# Side-chain changes in an antibody Fv against a Streptomyces DUF4873 protein

An antibody at this site must fit a surface where aromatic rings lie beside exposed backbone groups and charges of both signs, so covering the nonpolar parts risks leaving polar ones without partners. The target was a DUF4873 domain-containing protein from Streptomyces.

Target sequence: MTERFTYSGSATIGGVQLPNVRLQENAPDGGLRSWEGSARFSASDTPEGFPGDLEGPQSVLIELPDGRTGQVLVTSIGFNGAHWSVGLLGTGPAPK

Starting Fv: VH: EVTLKESGPALVKPTQTLTLTCTFSGFSLSTTGYLIGWIRQPPGKALEWLANILNDDDKHYNPSLKNRLTISKDTSKNQVVLTMTNMDPVDTATYYCARGEVDNEFVWGQGTMVTVSS VL: DIQMTQSPSSLSASVGDRVTITCLASEDIKKVVAWYQQKPGKAPKLLIYAVKYLQSGVPSRFSGSGSGTDYTLTISSLQPEDFATYYCQQSVSSSSTFGGGTKVEIK

Here is the predicted structure of the unmutated complex.
Amino acid sequence: MTERFTYSGSATIGGVQLPNVRLQENAPDGGLRSWEGSARFSASDTPEGFPGDLEGPQSVLIELPDGRTGQVLVTSIGFNGAHWSVGLLGTGPAPK
Amino acid sequence: EVTLKESGPALVKPTQTLTLTCTFSGFSLSTTGYLIGWIRQPPGKALEWLANILNDDDKHYNPSLKNRLTISKDTSKNQVVLTMTNMDPVDTATYYCARGEVDNEFVWGQGTMVTVSS
Amino acid sequence: DIQMTQSPSSLSASVGDRVTITCLASEDIKKVVAWYQQKPGKAPKLLIYAVKYLQSGVPSRFSGSGSGTDYTLTISSLQPEDFATYYCQQSVSSSSTFGGGTKVEIK
Repeated sequence: MTERFTYSGSATIGGVQLPNVRLQENAPDGGLRSWEGSARFSASDTPEGFPGDLEGPQSVLIELPDGRTGQVLVTSIGFNGAHWSVGLLGTGPAPK
Repeated sequence: EVTLKESGPALVKPTQTLTLTCTFSGFSLSTTGYLIGWIRQPPGKALEWLANILNDDDKHYNPSLKNRLTISKDTSKNQVVLTMTNMDPVDTATYYCARGEVDNEFVWGQGTMVTVSS
Repeated sequence: DIQMTQSPSSLSASVGDRVTITCLASEDIKKVVAWYQQKPGKAPKLLIYAVKYLQSGVPSRFSGSGSGTDYTLTISSLQPEDFATYYCQQSVSSSSTFGGGTKVEIK
């Protein structure tokens, strides 16, 4: 059995530091590796550059606090009136 | 299609407690990612936010009305309830419930007019 | 408590005019601003959230801008169906506030 990659914490995505980022790897036991994630945070924690700096159809760099890096696509940005939700899809190797 | 319907009394006497219910169709309170709000509008005047409740039961109140308001949800009945104590003629307004959702869909009820008078 | 000061309170305009409505917040609201349209006898309708993002089905003649404390809704070419009252709303804090509204009337 191969342990799958997971992460929970802050991360810098496209130059914007987001809180409460969660990343996970899918299908590690024989399928093609993929990984995805999300961020969810209060409107009061809205970082500088958000959401504008994350707009666009292109992959961006994700940096973890320990220096691991990867590439992600921001698939969604939503707001329910109090909280932001950000969808992330890995577009290269997971940041292991 | 998601719809919201406000229900409650059309007429309330001063000092009485108002109870308003928002009933949802096409949407379940057992899901996640939503916020339900109550907003009022006195005739000819601006919108005033009253309270929010989130899927995890986190609650927020307008600070000027906090001592008079209670918001709750009943997932089994698919309803959100607002109570407002010690009603006064200045509280005469149309009361709306609204739902915000992480897919950026915002839906309002049609509103219910509440008149406070002797 | 964050106050939202909306101006003007009313304006008269003709079809085809460019209309600009402003909201000033009493403190930085971090671009957590929504704009609503309300027609008489109807519930408000969300037009724009997060300063500039159009709600689904909202025509591209509506746009928003701003940062910090200063925010603007613009209608580039006013249409007959745009005569309504417009409200801004901040939701950055746990308590939300609306602006006082701007009534857009036919000249």

All structures and outcomes came from computation, and none was measured experimentally. Numbering runs sequentially along each chain. Binder residues are marked heavy or light, and unmarked residues belong to the target.

In the starting model, the heavy chain covered the target's Asn80–Ala82 loop, while the light chain met the flanking strand residues Phe79 and Trp84, the loop around Ser44, and Pro51 and Glu55. Each variant was built on and compared with the reference, the best design up to that point.

## Heavy Leu54→Trp and Asn104→Gln; light Val32→Ile and Lys52→Glu

With these changes, the Fv greatly underperformed the starting design in silico. In the reference, heavy Leu54 rested on Ala82, heavy Asn104 hydrogen-bonded to the Phe79 backbone, light Val32 touched Ala43 and Phe79, and light Lys52 formed a salt bridge with Glu55. Reversing that charge may have caused repulsion, but the variant could not be placed reliably.

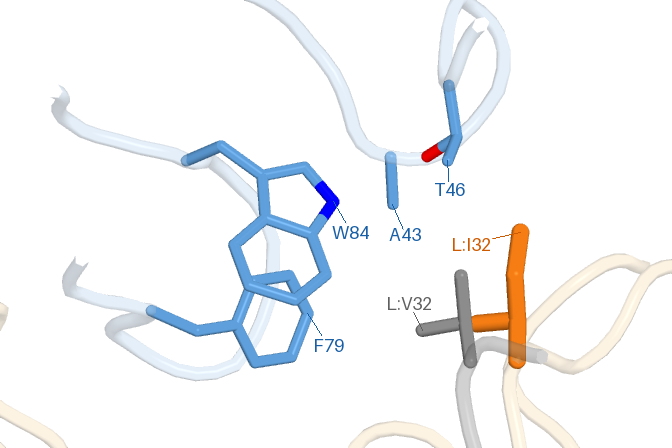
Light Val32→Ile overlaid on the reference pose near target Ala43, Thr46, Phe79 and Trp84, with the old side chain gray, the new one orange and target residues blue. Each close-up shows one of several predicted models, with close polar atoms joined by dashes; the text follows the consensus of the predictions, so the two can differ.

## Heavy Glu101→His

Histidine at this CDR-H3 position was predicted to make binding much tighter, and the variant became the reference. Both side chains only grazed Phe79 and Asn80, so the contacts did not explain the gain. Removing a negative charge may have eased desolvation or favored the loop's bound shape.

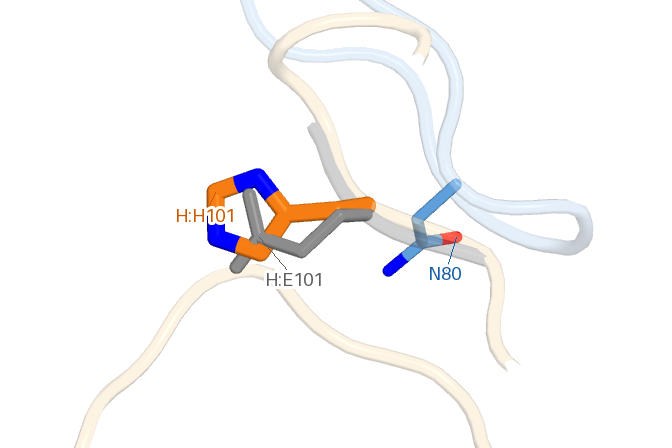
Heavy Glu101→His beside target Asn80.

## Heavy Leu35→Gly

Glycine in this part of CDR-H1 made predicted binding far weaker. Heavy Leu35 had lain against Asn80, Gly81 and Ala82, and without it no dependable model of the complex emerged. Its side chain probably supported the target loop in a way that glycine could not.

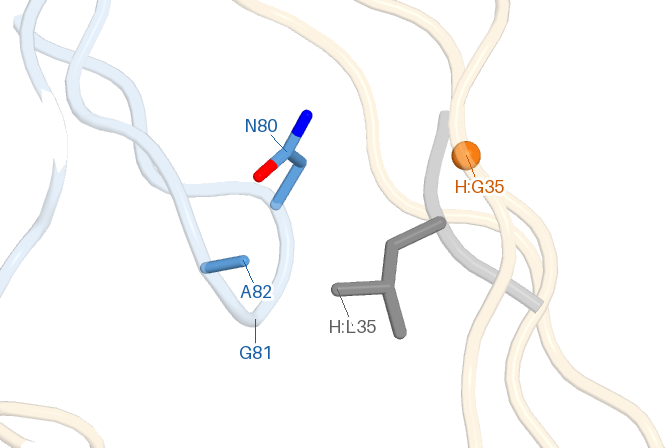
Heavy Leu35→Gly with target Asn80, Gly81 and Ala82.

## Heavy Gly33→Gln; light Val32→Asp

This pair underperformed by a wide margin in silico. Heavy Gln33 in CDR-H1 kept the backbone hydrogen bond to Asn80, and light Asp32 in CDR-L1 still met Ala43 and Phe79. Burying a carboxylate against those nonpolar groups was a plausible cost, although the loss of glycine could also have mattered.

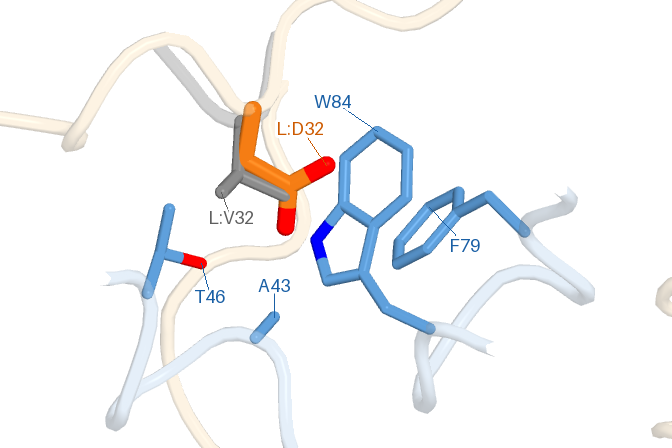
Light Val32→Asp among target Ala43, Thr46, Phe79 and Trp84.

## Heavy His101→Asp and Val102→Asp; light Val32→Met and Tyr53→Phe

The combined variant was predicted to bind much more weakly. Heavy Val102 had contacted Gly78, Asn80 and Ser85; aspartate formed a salt bridge with Arg40 and hydrogen bonds to Asn80 and Ser85. Light Met32 additionally reached Thr46 and Trp84. However, light Phe53 lost Glu55, and heavy Gly33 lost its bond to Asn80. Restoring an acid at heavy position 101 may also have hurt.

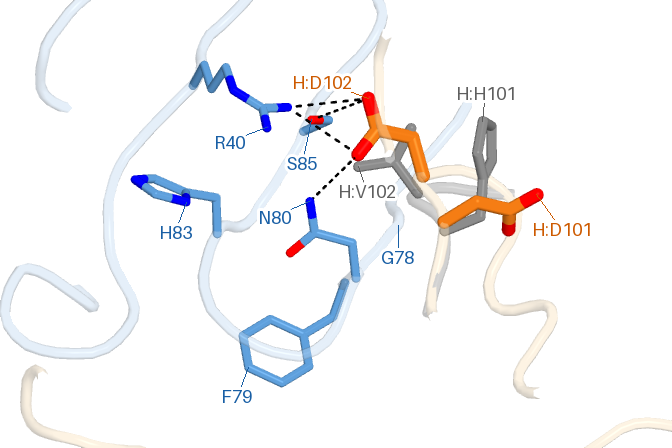
Heavy Val102→Asp and His101→Asp near target Arg40, Phe79, Asn80 and Ser85.

## Heavy His60→Val and Val102→His; light Tyr53→Trp and Val92→Ser

Computed binding was far weaker with this set. Heavy His102 hydrogen-bonded to Asn80 and the His83 backbone, while heavy Val60 gave up a marginal contact with Ala82. Hydrogen bonds disappeared between light position 53 and Glu55, light position 92 and Ser44, and heavy Gly33 and Asn80, possibly outweighing the additions.

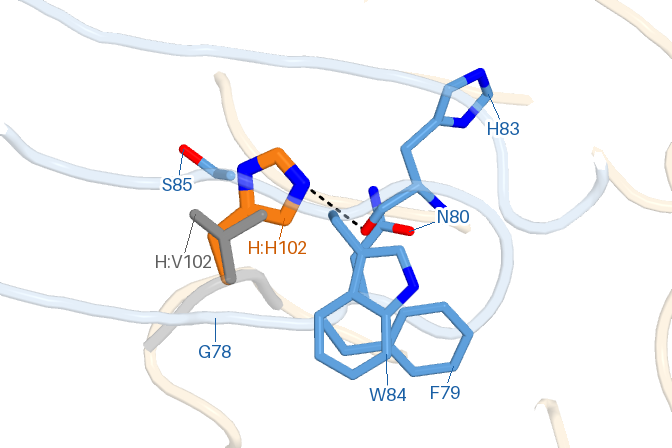
Heavy Val102→His with target Phe79, Asn80, His83 and Ser85.

## Heavy Val102→Leu; light Tyr49→Trp

These larger side chains outperformed the reference in silico, and both were carried forward. Heavy Leu102 retained Asn80 and Ser85 and exchanged Gly78 for Arg40 and Phe79. In the framework, light Trp49 reached Phe79 and Trp84, where tyrosine had made no lasting contact. Elsewhere, light Lys52 paired with Asp53 and light Tyr53 released Glu55. Fuller coverage of the aromatic patch, by either change, may explain the gain.

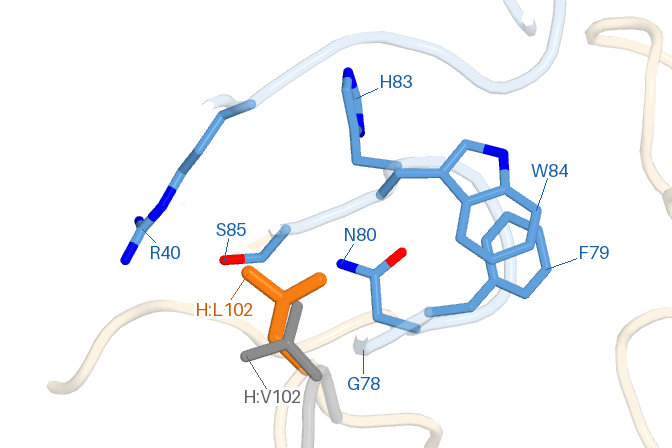
Heavy Val102→Leu near target Arg40, Phe79, Asn80 and Ser85.

## Heavy Asn55→Trp

Tryptophan here in CDR-H2 left predicted binding essentially unchanged and was not retained. Asparagine had no persistent target contact, and the indole only brushed Arg40 and Asn80, apparently too lightly to matter.

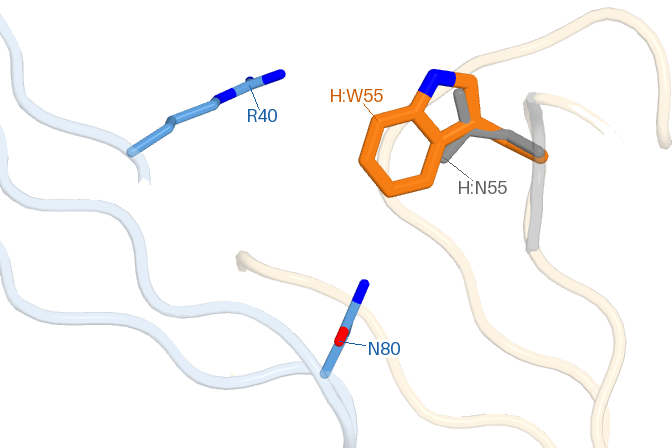
Heavy Asn55→Trp beside target Arg40 and Asn80.

## Heavy Asn55→Trp; light Ser96→Trp

Together, the tryptophans performed on a par with the reference in silico, so it stood. Heavy Trp55 again skimmed Arg40 and Asn80. Unlike serine, light Trp96 in CDR-L3 lay against Gly81 and hydrogen-bonded to its backbone, but light Val32 lost Ala43, perhaps offsetting that addition.

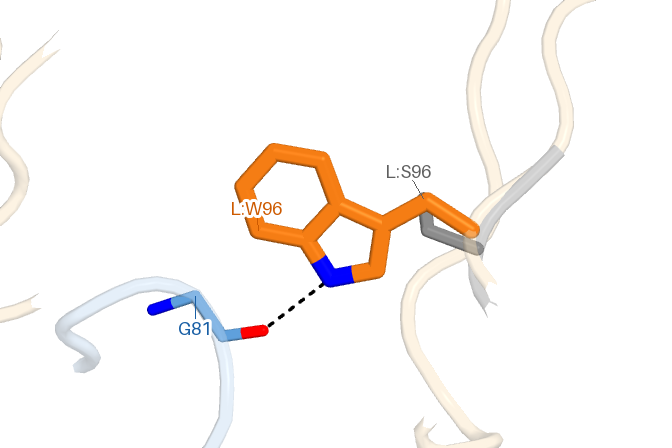
Light Ser96→Trp beside target Gly81.

## Light Ala50→Trp and Val92→Tyr

With these aromatic residues, the Fv was predicted to bind far more weakly. Light position 50 in CDR-L2 extended its reach from Trp84 to Thr46, Pro51 and Phe79. Yet light Tyr92 touched Ser44 without the former backbone hydrogen bond, and light Lys30 lost Ser44 and Thr46. The added bulk may have displaced the light chain from that loop.

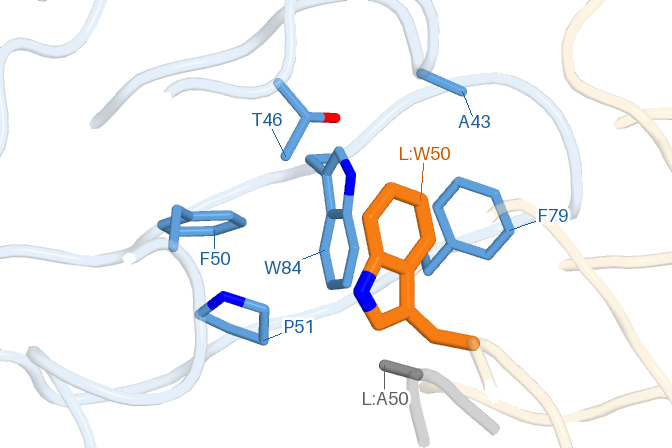
Light Ala50→Trp among target Thr46, Pro51, Phe79 and Trp84.

## Light Val32→Ser and Ser91→Asp

This more polar pair underperformed severely in silico. Light Val32 and light Ser91, in CDR-L3, had both lain against Phe79. The variant's placement was too uncertain to assign contacts, but a phenyl ring would probably compensate poorly for the water stripped from a carboxylate.

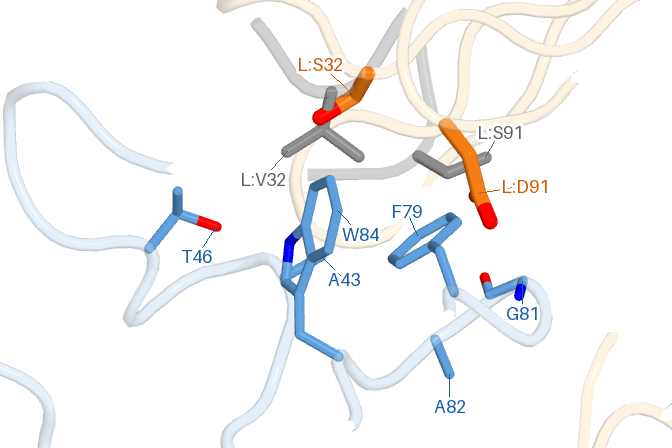
Light Ser91→Asp and Val32→Ser near target Ala43, Phe79, Gly81 and Trp84.

## Heavy Gly33→Ser and Asn104→Gly

Weaker binding was predicted for this variant. Heavy Ser33 preserved the backbone bond to Asn80. Heavy Asn104 in CDR-H3 had hydrogen-bonded to the backbone of Ile77 and Phe79 and touched Gly78, whereas glycine held none of them. Losing that grip on the strand was the likelier cause.

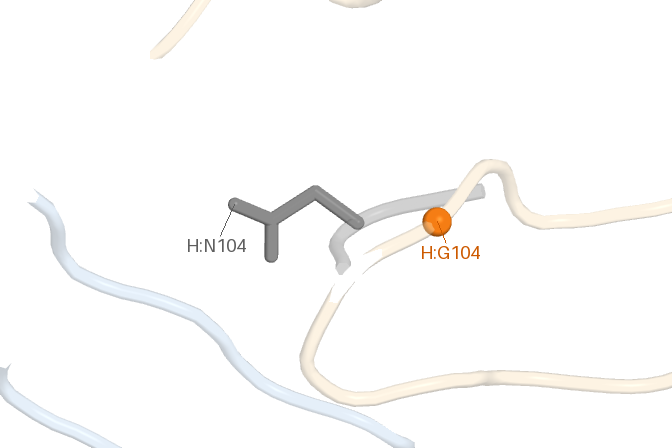
Heavy Asn104→Gly, with the earlier binder overlaid on the new pose and no target residue near enough to draw.

## Heavy Leu35→Tyr; light Ala50→Trp

In silico, these enlargements greatly underperformed the reference. Heavy Tyr35 met the same loop residues as leucine, and light Trp50 again spread across Thr46, Pro51, Phe79 and Trp84. Light Lys30 once more lost its bond to Ser44, while heavy Asn104 lost Ile77 and Gly78. The recurrence suggested crowding by light Trp50, although that change was never tested alone.

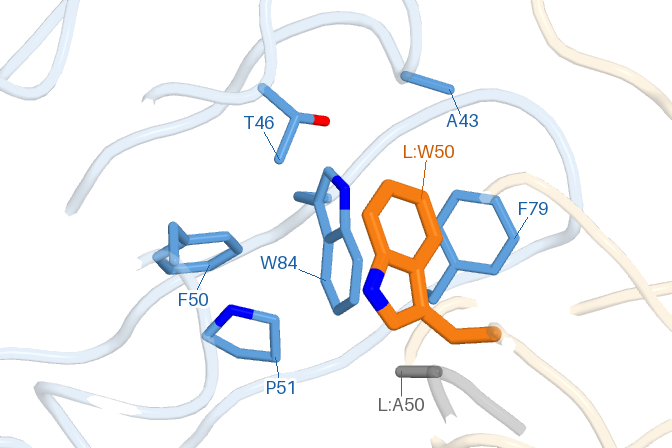
Light Ala50→Trp with target Thr46, Pro51, Phe79 and Trp84.

## Heavy Phe106→Tyr; light Trp49→Asn

Predicted binding stayed about level, and neither change was kept. Heavy Tyr106 in CDR-H3 maintained the contact with Asn80 and added hydrogen bonds to the Phe79 and Gly81 backbone. Light Asn49 lost Trp84 and scarcely reached Phe79. A polar gain may have balanced a loss of aromatic packing.

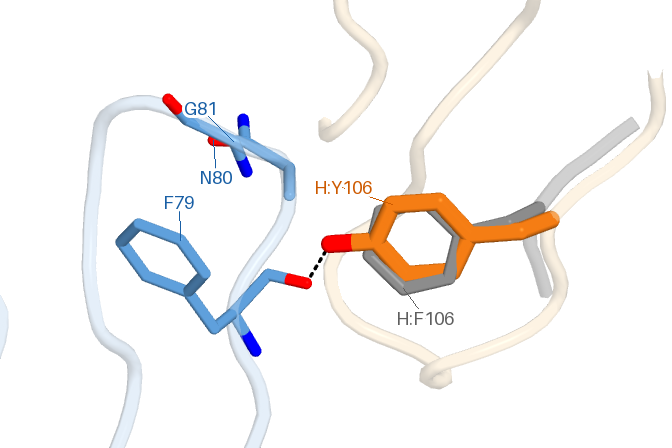
Heavy Phe106→Tyr near target Phe79, Asn80 and Gly81.

## Heavy Leu54→His and Gly100→Asn; light Lys30→Gln and Val92→Thr

This combination was expected to bind much more weakly. In the reference, heavy Leu54 covered Ala82 and His83, heavy Gly100 sat just within reach of Asn80, and light Lys30 and light Val92 held the Ser44 backbone. The variant yielded no trustworthy arrangement, leaving the cause unresolved.

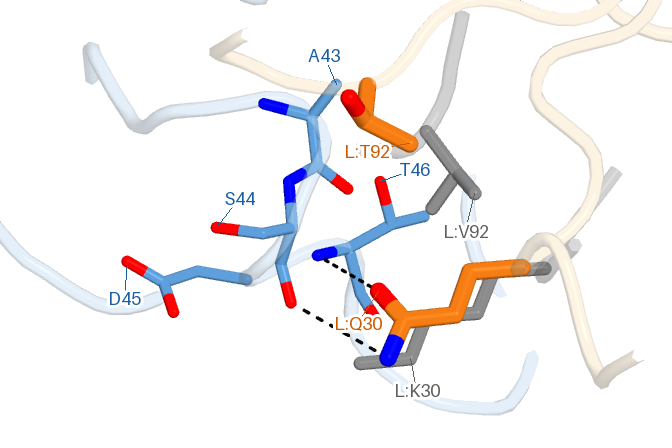
Light Lys30→Gln and Val92→Thr beside target Ala43, Ser44, Asp45 and Thr46.

## Heavy Asn104→Ile; light Ser91→Lys

The isoleucine and lysine variant underperformed heavily in silico. Heavy Ile104, lacking an amide, lost the hydrogen bonds and packing along Ile77–Phe79. Light Lys91 still touched Phe79 but brought a charge near it, and light Val32 lost Ala43. Either change could have contributed.

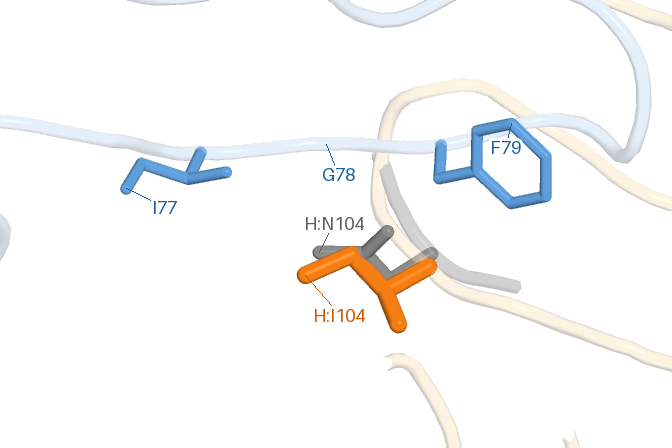
Heavy Asn104→Ile with target Ile77, Gly78 and Phe79.

## Heavy His101→Asn and Leu102→His

With these adjacent changes, the Fv was predicted to bind more weakly. Heavy position 101 remained at the fringe of Phe79 and Asn80. Heavy His102 kept Phe79, Asn80 and Ser85 but traded the Arg40 contact for a hydrogen bond to the His83 backbone. The contacts did not reveal which change cost more.

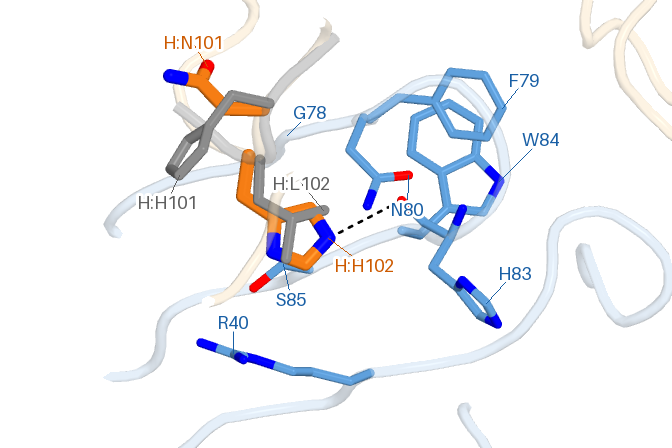
Heavy Leu102→His and His101→Asn near target Arg40, Phe79, Asn80, His83 and Ser85.

## Heavy Asn55→Trp and Leu102→Asp; light Val51→Ala and Ser96→Trp

This variant outperformed the reference in silico and replaced it. Heavy Asp102 gave up Phe79 and Asn80 but formed a salt bridge with Arg40, and heavy Trp55 now settled against Arg40 and His83. Light Trp96 bonded to the Gly81 backbone, while light position 51 in CDR-L2 still had no regular contact. Light Tyr53 regained Glu55 as light Lys52 lost Asp53.

Because the tryptophan pair had been neutral earlier, the gain probably required at least one of the other changes. Cooperation between heavy Asp102 and heavy Trp55 around Arg40 was a plausible explanation, though no variant isolated it.

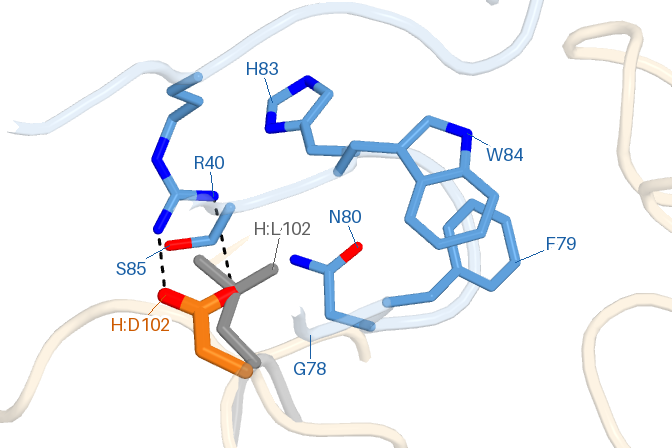
Heavy Leu102→Asp with target Arg40, Phe79, Asn80, His83 and Ser85.

## Heavy Asn55→Trp, Glu101→His and Val102→Asp; light Tyr49→Trp, Val51→Ala and Ser96→Trp

The last variant, carrying these accumulated changes, was the best overall and was predicted to bind far more tightly than the starting Fv.

Final Fv: VH: EVTLKESGPALVKPTQTLTLTCTFSGFSLSTTGYLIGWIRQPPGKALEWLANILWDDDKHYNPSLKNRLTISKDTSKNQVVLTMTNMDPVDTATYYCARGHDDNEFVWGQGTMVTVSS VL: DIQMTQSPSSLSASVGDRVTITCLASEDIKKVVAWYQQKPGKAPKLLIWAAKYLQSGVPSRFSGSGSGTDYTLTISSLQPEDFATYYCQQSVSSSWTFGGGTKVEIK

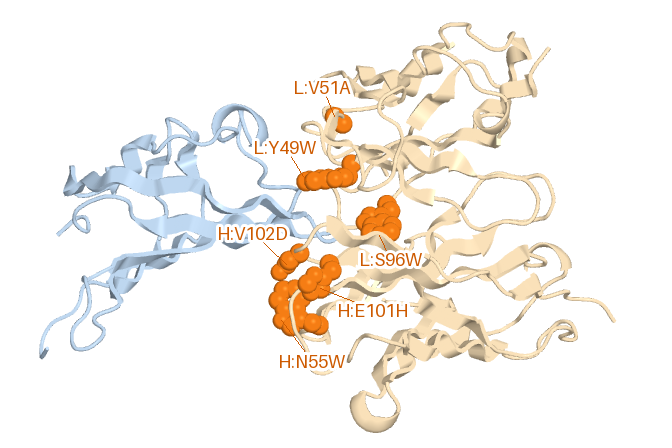
The whole final complex, with the target pale blue, the binder pale orange and side chains that differ from the start as orange spheres.

The predictions favor a binder that surrounds the target's Phe79 and Trp84 with uncharged side chains while satisfying the nearby backbone. Compact residues at light positions 32, 50 and 91 and tryptophan at light position 49 covered those rings, and heavy Leu35 supported the Asn80–Ala82 loop. Hydrogen bonds came from heavy Asn104 along the Ile77–Phe79 strand, heavy Gly33 at Asn80, light Lys30 and light Val92 at Ser44, and light Tyr53 at Glu55.

Histidine over glutamate at heavy position 101 is the clearest isolated gain, despite minimal contact. At heavy position 102, the predictions allow leucine or, depending on the accompanying changes, an aspartate paired with Arg40. They disfavor removing the side chain of heavy Leu35. On the less direct evidence of combined changes, they also disfavor charge at light positions 32 and 91, a bulky ring at light position 50, and replacing heavy Asn104, and they seldom reward new contacts gained at the expense of existing backbone hydrogen bonds.